Side-chain swaps in a nanobody designed against SigS

The target was the RNA polymerase sigma factor SigS from Cytophagales, or possibly one domain of it. The modelled site lay almost entirely on helices and combined aromatic and aliphatic side chains with glutamates and lysines.

Target sequence: MSFEKDFIKTIQEKSGIINSICSAYFPKLDDFKDARQDVILQLWRSFPTFRSESKISTWIYKVALNTIIAKSKKVQKHKLNEPISQAHIDQISSSTDLLADGTQEFTWLVSKLDDCDKGIFMLLVEGYTNKEIALILNLTATNVSTRLNRLKNKLKDRYLNEYK

Starting nanobody: QVQLQESGGGLVQAGGSLRLSCAASERTNSIFVYGWFRQAPGREREFLAQIGRIFGFTYYAESVKDRTTISRDNAKNTVYLEMNNLNADDTGIYFCAAARRPIRGPNDPVDYWGQGTQVTVSS

The predicted pose of the binder on its target:
């Protein structure tokens, strides 16, 4: 149907990914809602140029994580000429699950990780390879491997202490 | 929905070893750990071992840790249990398990169970 309706349907079907990422970075409700709105707007802006070279979920992870990580680094936002209405954003937000299954049980584990390591961990949980994670987050494969090794060591004590 | 299929059970001599396999039907992003339990006749189900899905951290019940190894092949989505120096008390039905939170004991929640495979240890 309309380009706007195609976007809304696509994002509603994958809203769990968006909610999971936003809740992992912004546990307070107001911050979560602001982050989710920013992600939806960035997905809208990139939707016309989205290519079918990757899965829709990979595109959503890439846009969402890079939007949130850039927001943490105080990157300037551009809100001029927003083509999607606030009513459409609200429709997406009101009809969706708050958390994706894959990350729901892990949020307690990752609360102290820096923004990049959170992103790496969430993608690892979703089954992405180190190479794919590097491409999604614009890192080198070596940097991803180094960070994963550090992440494994950081989380080892939490795993072991939680078992006791 | 995760389905777990155990294999490798059967008759084993005392002093011998077992190697069980558990194939998961698909990787589920919500699974935190895979584990193995067993149930001897007339007894409660007993936790043996667990392995983390992401980093492969392992945890063993104290009673079996010196002779038991849990491992996982990510590419095949398969979890393995090896146990050495078997005795008659090791006879029972062995269950593969998957959970969304760590399994620390026999009463901790398990989200998915396999059908079980019989292991019988003869003298």
């Amino acid at each position: 149907m309309s380009f706007e309706k195609d976007f809304i349907k696509t994002i509603q079907e994958k809203s769990g990914i968006i909610n999971s990422i936003c809740s992992a970075y912004f546990p307070k409700l107001d911050d979560f809602k602001d982050a989710r709105q920013d992600v939806i707007l960035q997905l809208w802006r990139s939707f016309p140029t989205f290519r079918s070279e990757s899965k829709i979920s990979t595109w959503i992870y890439k846009v969402a994580l890079n939007t949130i990580i850039a927001k943490s680094k105080k990157v300037q936002k551009h809100k001029l000429n927003e083509p999607i209405s606030q009513a459409h954003i609200d429709q997406i937000s009101s009809s969706t699950d708050l958390l994706a299954d894959g990350t729901q049980e892990f949020t307690w584990l990752v609360s102290k990780l820096d923004d990049c390591d959170k992103g790496i961990f969430m993608l690892l949980v979703e089954g992405y390879t180190n190479k794919e994670i590097a491409l999604i987050l614009n890192l080198t494969a070596t940097n991803v491997s180094t960070r994963l090794n550090r992440l494994k060591n950081k989380l080892k004590d939490r795993y072991l202490n939680e078992y006791k | 929905q995760v389905q777990l299929q155990e294999s490798g059970g059967g008759l084993v001599q005392a002093g011998g070893s077992l190697r069980l396999s558990c194939a998961a039907s698909e990787r589920t992003n919500s699974i935190f750990v895979y584990g193995w339990f067993r149930q001897a006749p007339g007894r409660e189900r007993e936790f043996l071992a667990q392995i983390g899905r992401i980093f492969g951290f392992t945890y063993y019940a104290e009673s079996v840790k010196d002779r038991t190894t849990i491992s996982r092949d990510n590419a095949k989505n398969t979890v393995y249990l090896e146990m050495n120096n078997l005795n008659a008390d090791d006879t029972g039905i062995y269950f593969c398990a998957a959970a969304r939170r760590p399994i620390r004991g026999p009463n901790d929640p398990v989200d998915y169970w396999g059908q079980g495979t019989q292991v019988t240890v003869s003298s």

Residues are numbered sequentially along each chain, not by an antibody convention. All structures and binding outcomes described here were computed, and none was measured. Each variant was made from and compared with the parent sequence, meaning the best design up to that point.

The swap Asn29Leu, in CDR1, lowered predicted affinity. Asn29 had rested against target Glu126 and formed a hydrogen bond with it. Leucine is similar in size but its side chain cannot hydrogen-bond, which may explain the loss, although the variant could not be placed reliably on the target. Asn29 was kept.

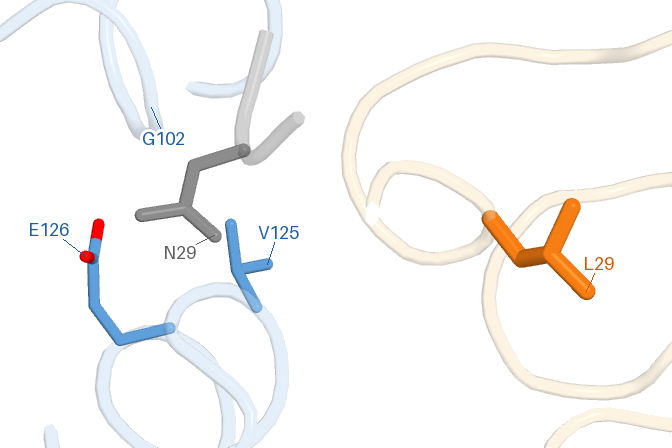
Asn29Leu laid onto the earlier pose near target Gly102, Val125 and Glu126, with the old side chain in gray, the new one in orange and target residues in blue. Here and below, any dashes link polar atoms that lie close in one sampled model; the text goes by what most predictions agree on, which may be fewer bonds.

With Arg100Lys, in CDR3, affinity was predicted to stay about level with that of the parent sequence. Lysine lay against target Glu105 as arginine had, preserving a positive charge beside the acid. Binder Arg101 lost its salt bridge to Glu105 but gained contact with target Tyr163, changes that may have offset each other. The swap was not carried forward.

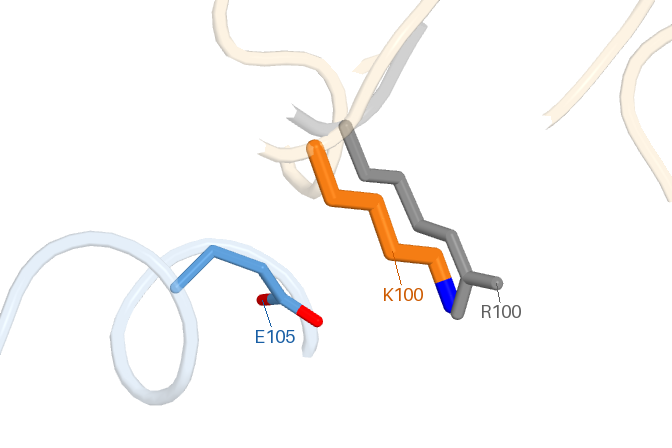
Arg100Lys beside target Glu105.

The Phe55Val variant, altered in CDR2, showed reduced binding in the model. The phenylalanine ring had sat among target Phe121, Leu124, Leu151, Lys152 and Leu155, a largely hydrophobic patch. No dependable binding geometry emerged for the variant, but short, branched valine probably could not span that surface. Phe55 stayed.

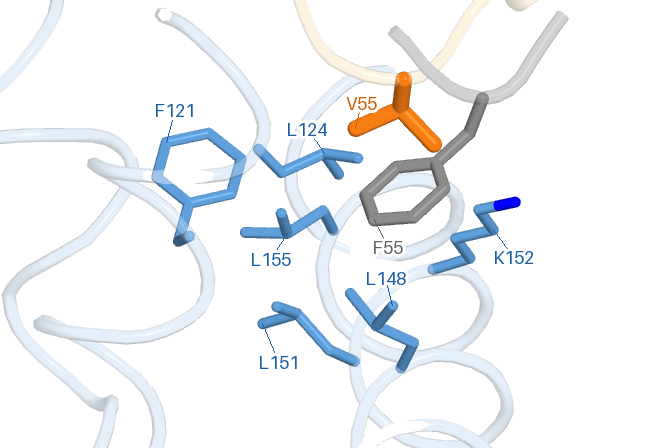
Phe55Val among target Phe121, Leu124, Leu148, Leu151, Lys152 and Leu155.

Together, the CDR3 swaps Pro102Phe, Ile103Val and Gly105Arg raised predicted affinity. The nanobody shifted on the target. Whereas Pro102 had contacted target Tyr163, Phe102 lay against target Phe106, Leu109, Phe121 and Tyr159, and its backbone hydrogen-bonded to Tyr159. Binder positions 103 and 105 had lacked steady contacts, but Val103 now met Tyr159 and Arg105 grazed Tyr163. Binder Phe32 exchanged Tyr159 for target Val125, and binder Arg104 no longer leaned on Tyr163. Burial of the new ring was a plausible source of the gain, though no swap was tested alone. All three entered the parent sequence.

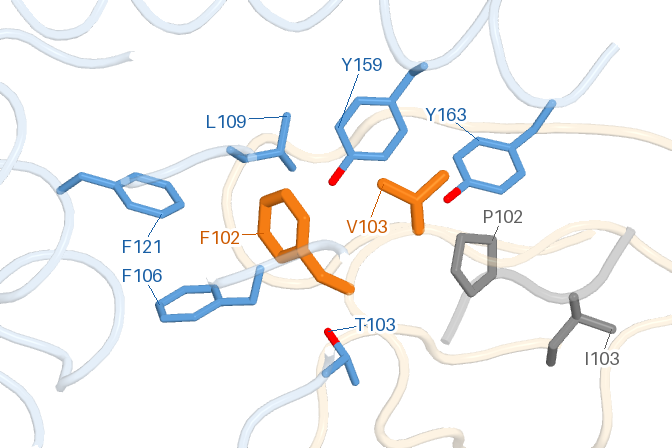
Pro102Phe and Ile103Val, with the old binder laid onto the new pose, near target Phe106, Leu109, Phe121, Tyr159 and Tyr163.

The computed affinity of the Phe55Leu variant fell below that of the parent sequence. Leucine still reached target Phe121 and Lys152 but lost Leu124, Leu151 and Leu155, while binder Phe32 parted from target Val125. Taken with the valine result, this suggested that the patch needed the breadth of a ring as well as hydrophobicity. The swap was dropped.

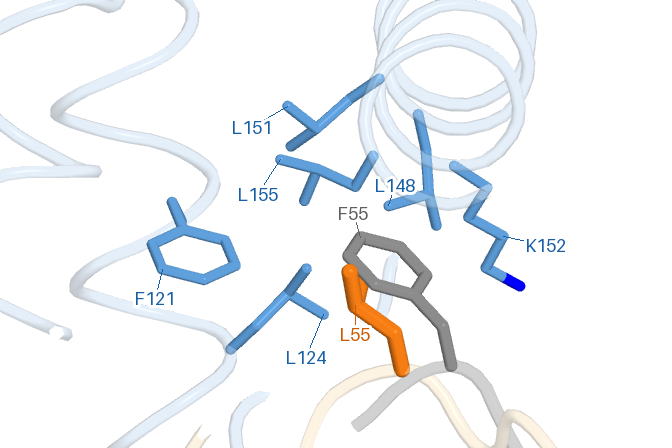
Phe55Leu among target Phe121, Leu124, Leu148, Leu151, Lys152 and Leu155.

The Gly52Thr variant, altered in CDR2, showed improved predicted binding. Glycine had made no lasting contact, whereas threonine settled against target Tyr159, and binder Gln50 gained a hydrogen bond to the same tyrosine. The small side chain probably filled empty space beside the ring and may also have stiffened the loop. This variant became the parent sequence.

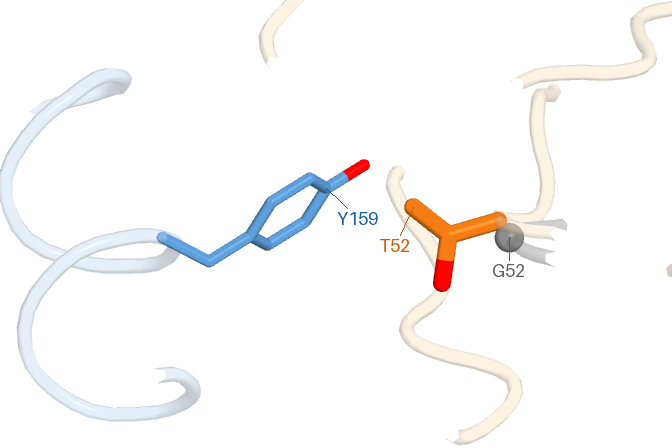
Gly52Thr beside target Tyr159.

Combining Gln50Ala, Arg53Tyr and Phe57Arg in CDR2 lowered predicted affinity sharply. Gln50 had hydrogen-bonded to target Tyr159 and Tyr163, and Arg53 to the backbone of target Val125, while Phe57 had lain along target Lys152, Leu155, Lys156 and Tyr159. The variant's position on the target was uncertain. Lost hydrogen bonds and a positive charge near the lysines could each have contributed, but their effects could not be separated. None of the swaps was kept.

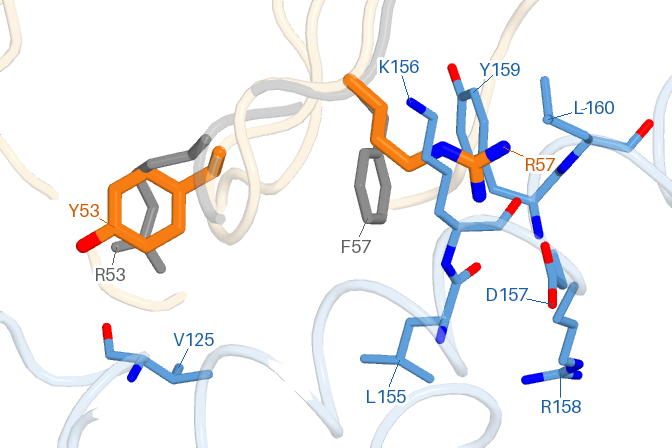
Phe57Arg and Arg53Tyr laid onto the earlier pose near target Val125, Leu155, Lys156 and Tyr159.

For Ile54Val, also in CDR2, modelled affinity remained close to that of the parent sequence. Valine touched target Phe121, Leu124 and Val125 just as isoleucine had, so the extra carbon appeared dispensable. Binder Arg105 gained a hydrogen bond to the backbone of target Glu162 without evident benefit. Ile54 was retained.

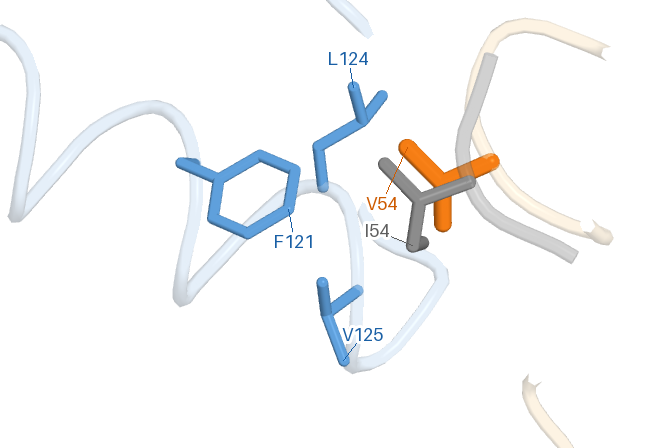
Ile54Val with target Phe121, Leu124 and Val125.

The Arg104Ile variant, altered in CDR3, showed essentially unchanged binding in the model. Both residues hydrogen-bonded to target Tyr163 through their own backbone, which probably made the side chain unimportant. Binder Phe102 gained contact with target Tyr159, and Tyr163 exchanged binder Pro106 for binder Val103 as a neighbour. The parent sequence stood.

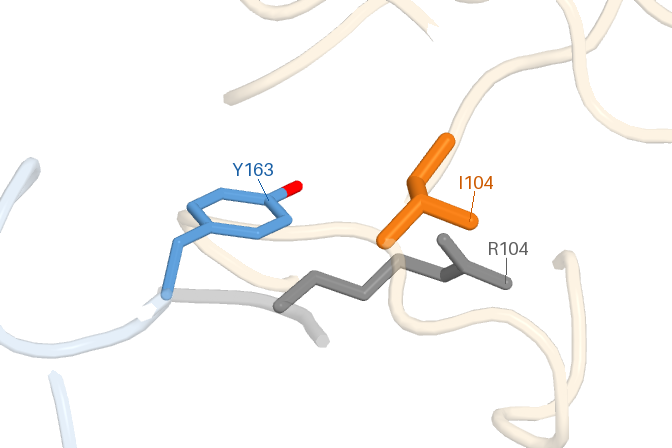
Arg104Ile beside target Tyr163.

The CDR2 swap Thr58Arg left predicted affinity about where it was. Threonine had only brushed target Tyr159, and arginine found no steady partner. The position seemed peripheral enough to tolerate a long, charged side chain. The swap was not adopted.

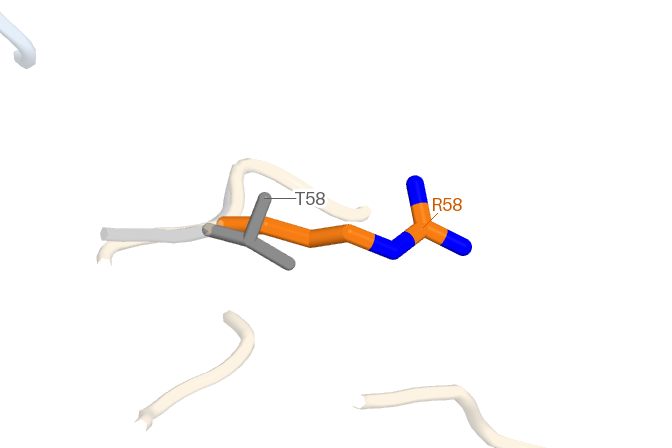
Thr58Arg, with no target residue close enough to be drawn.

With Phe32His, in CDR1, computed affinity rose above that of the parent sequence. Phe32 had pressed against target Phe106 and Val125, whereas histidine only skimmed Val125, so its own contacts did not explain the gain. Binder Phe102, however, now reached Val125. The smaller, more polar residue may have left room for that ring to seat better. His32 was carried forward.

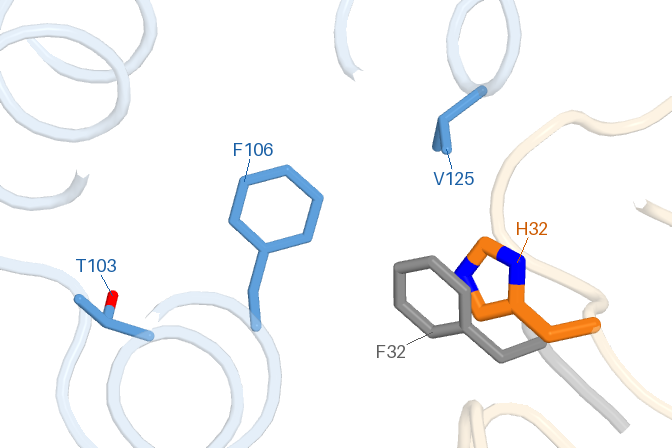
Phe32His near target Thr103, Phe106 and Val125.

The variant combining Arg100His, Phe102Leu and Val103Ile showed greatly reduced predicted binding. In the parent sequence, Phe102 now lay against target Glu105, Phe106, Leu109 and Val125, Val103 lay against target Tyr159 and Glu162, and both backbones hydrogen-bonded to Glu105. In the variant the nanobody moved and those bonds disappeared. Leu102 met target Trp108 instead, Ile103 grazed target Tyr163, and His100 brushed target Gly102, where Arg100 had had no steady contact.

New contacts elsewhere, including a salt bridge from binder Arg104 to target Glu162, did not compensate. Removing the ring may have unseated CDR3, but the swaps were not tested separately. All were discarded.

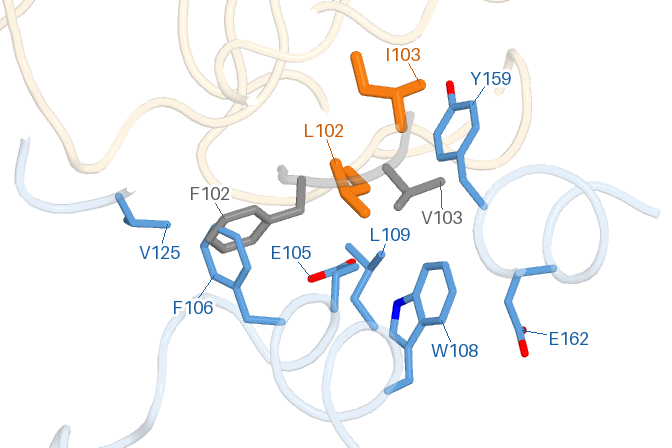
Phe102Leu and Val103Ile near target Glu105, Phe106, Trp108, Leu109, Val125, Tyr159 and Glu162.

With Arg53Asn, Phe102Trp and Val103Leu together, modelled affinity sank below that of the parent sequence. Trp102 and Leu103 preserved the earlier contacts and backbone hydrogen bonds, with tryptophan adding target Phe121 and leucine adding side contact with target Glu105 and Trp108. The shorter Asn53 lost the bond to the backbone of target Val125, and the hydrogen bond from binder Asn29 moved from the backbone of target Glu126 to its side chain. Either the loss at position 53 or crowding by the larger residues might have outweighed the extra contact. The parent sequence was kept.

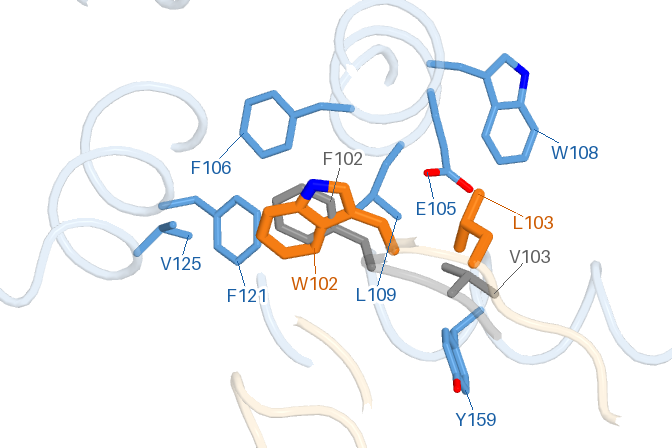
Phe102Trp and Val103Leu near target Glu105, Phe106, Trp108, Leu109, Phe121, Val125 and Tyr159.

The Phe57Gln variant showed much weaker binding in the model. Glutamine stayed in touch with target Lys156 but gave up Lys152, Leu155 and Tyr159. Binder Thr52 also lost Tyr159, which met binder Tyr59 instead. The phenylalanine had probably covered the hydrocarbon stems of the lysines and the adjoining nonpolar surface in a way that a flexible amide could not. Phe57 was retained.

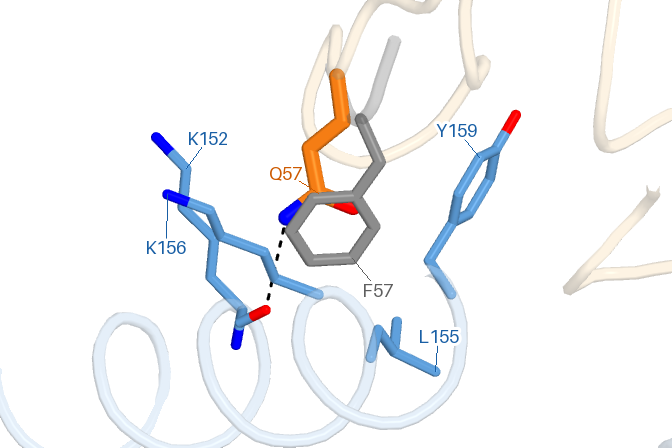
Phe57Gln with target Lys152, Leu155, Lys156 and Tyr159.

Introducing Thr52Ser, Arg53Asp and Ile54Tyr together lowered predicted affinity steeply. Ser52 lost target Tyr159, Asp53 lost the bond to the backbone of target Val125, and Tyr54 kept target Phe121 but not Leu124 or Val125. Binder Asn29 again switched from the backbone to the side chain of target Glu126. Serine lacks threonine's methyl group, aspartate cannot donate hydrogen bonds as arginine does, and tyrosine may have been too bulky, so any of them could have contributed. None was carried forward.

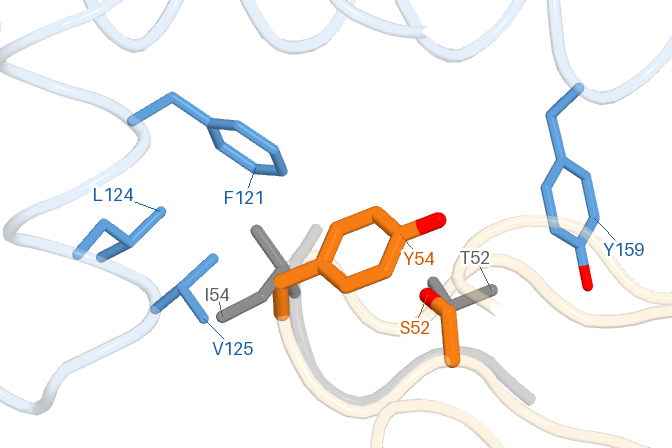
Ile54Tyr and Thr52Ser near target Phe121, Leu124, Val125 and Tyr159.

The best design overall carried Phe32His, Gly52Thr, Pro102Phe, Ile103Val and Gly105Arg. It was predicted to bind far better than the starting nanobody, and its interface was modelled with moderate confidence.

Final nanobody: QVQLQESGGGLVQAGGSLRLSCAASERTNSIHVYGWFRQAPGREREFLAQITRIFGFTYYAESVKDRTTISRDNAKNTVYLEMNNLNADDTGIYFCAAARRFVRRPNDPVDYWGQGTQVTVSS

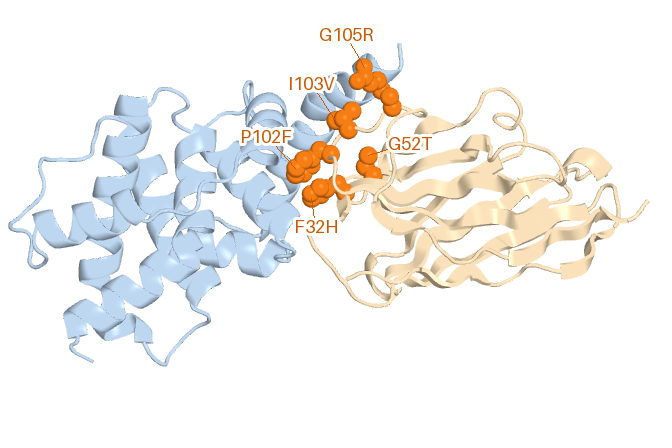
The whole final complex, with the target in pale blue, the binder in pale orange and the side chains that differ from the start as orange spheres.

The predictions favored a binder that covered the nonpolar surface of the target helices with CDR2 and CDR3. The clearest preferences were for phenylalanine at binder position 55, against target Phe121 and the nearby leucines, and at 57, along the helix from target Lys152 to Tyr159. Threonine was preferred to glycine at 52, and either isoleucine or valine served at 54. In CDR3, binder Phe102 and Val103 were favored as part of a group of swaps, and histidine did better than phenylalanine at 32 in CDR1. Binder Asn29, Gln50 and Arg53 supplied hydrogen bonds, although only Asn29 was tested alone, while binder positions 58, 100 and 104 tolerated the single swaps tried.

The predictions argued against smaller aliphatic residues at binder position 55, polar residues at 57 and leucine at 29. With less certainty, because the swaps came in groups, they also argued against replacing Arg53, placing a bulky ring at 54 or resizing the side chains at 102 and 103.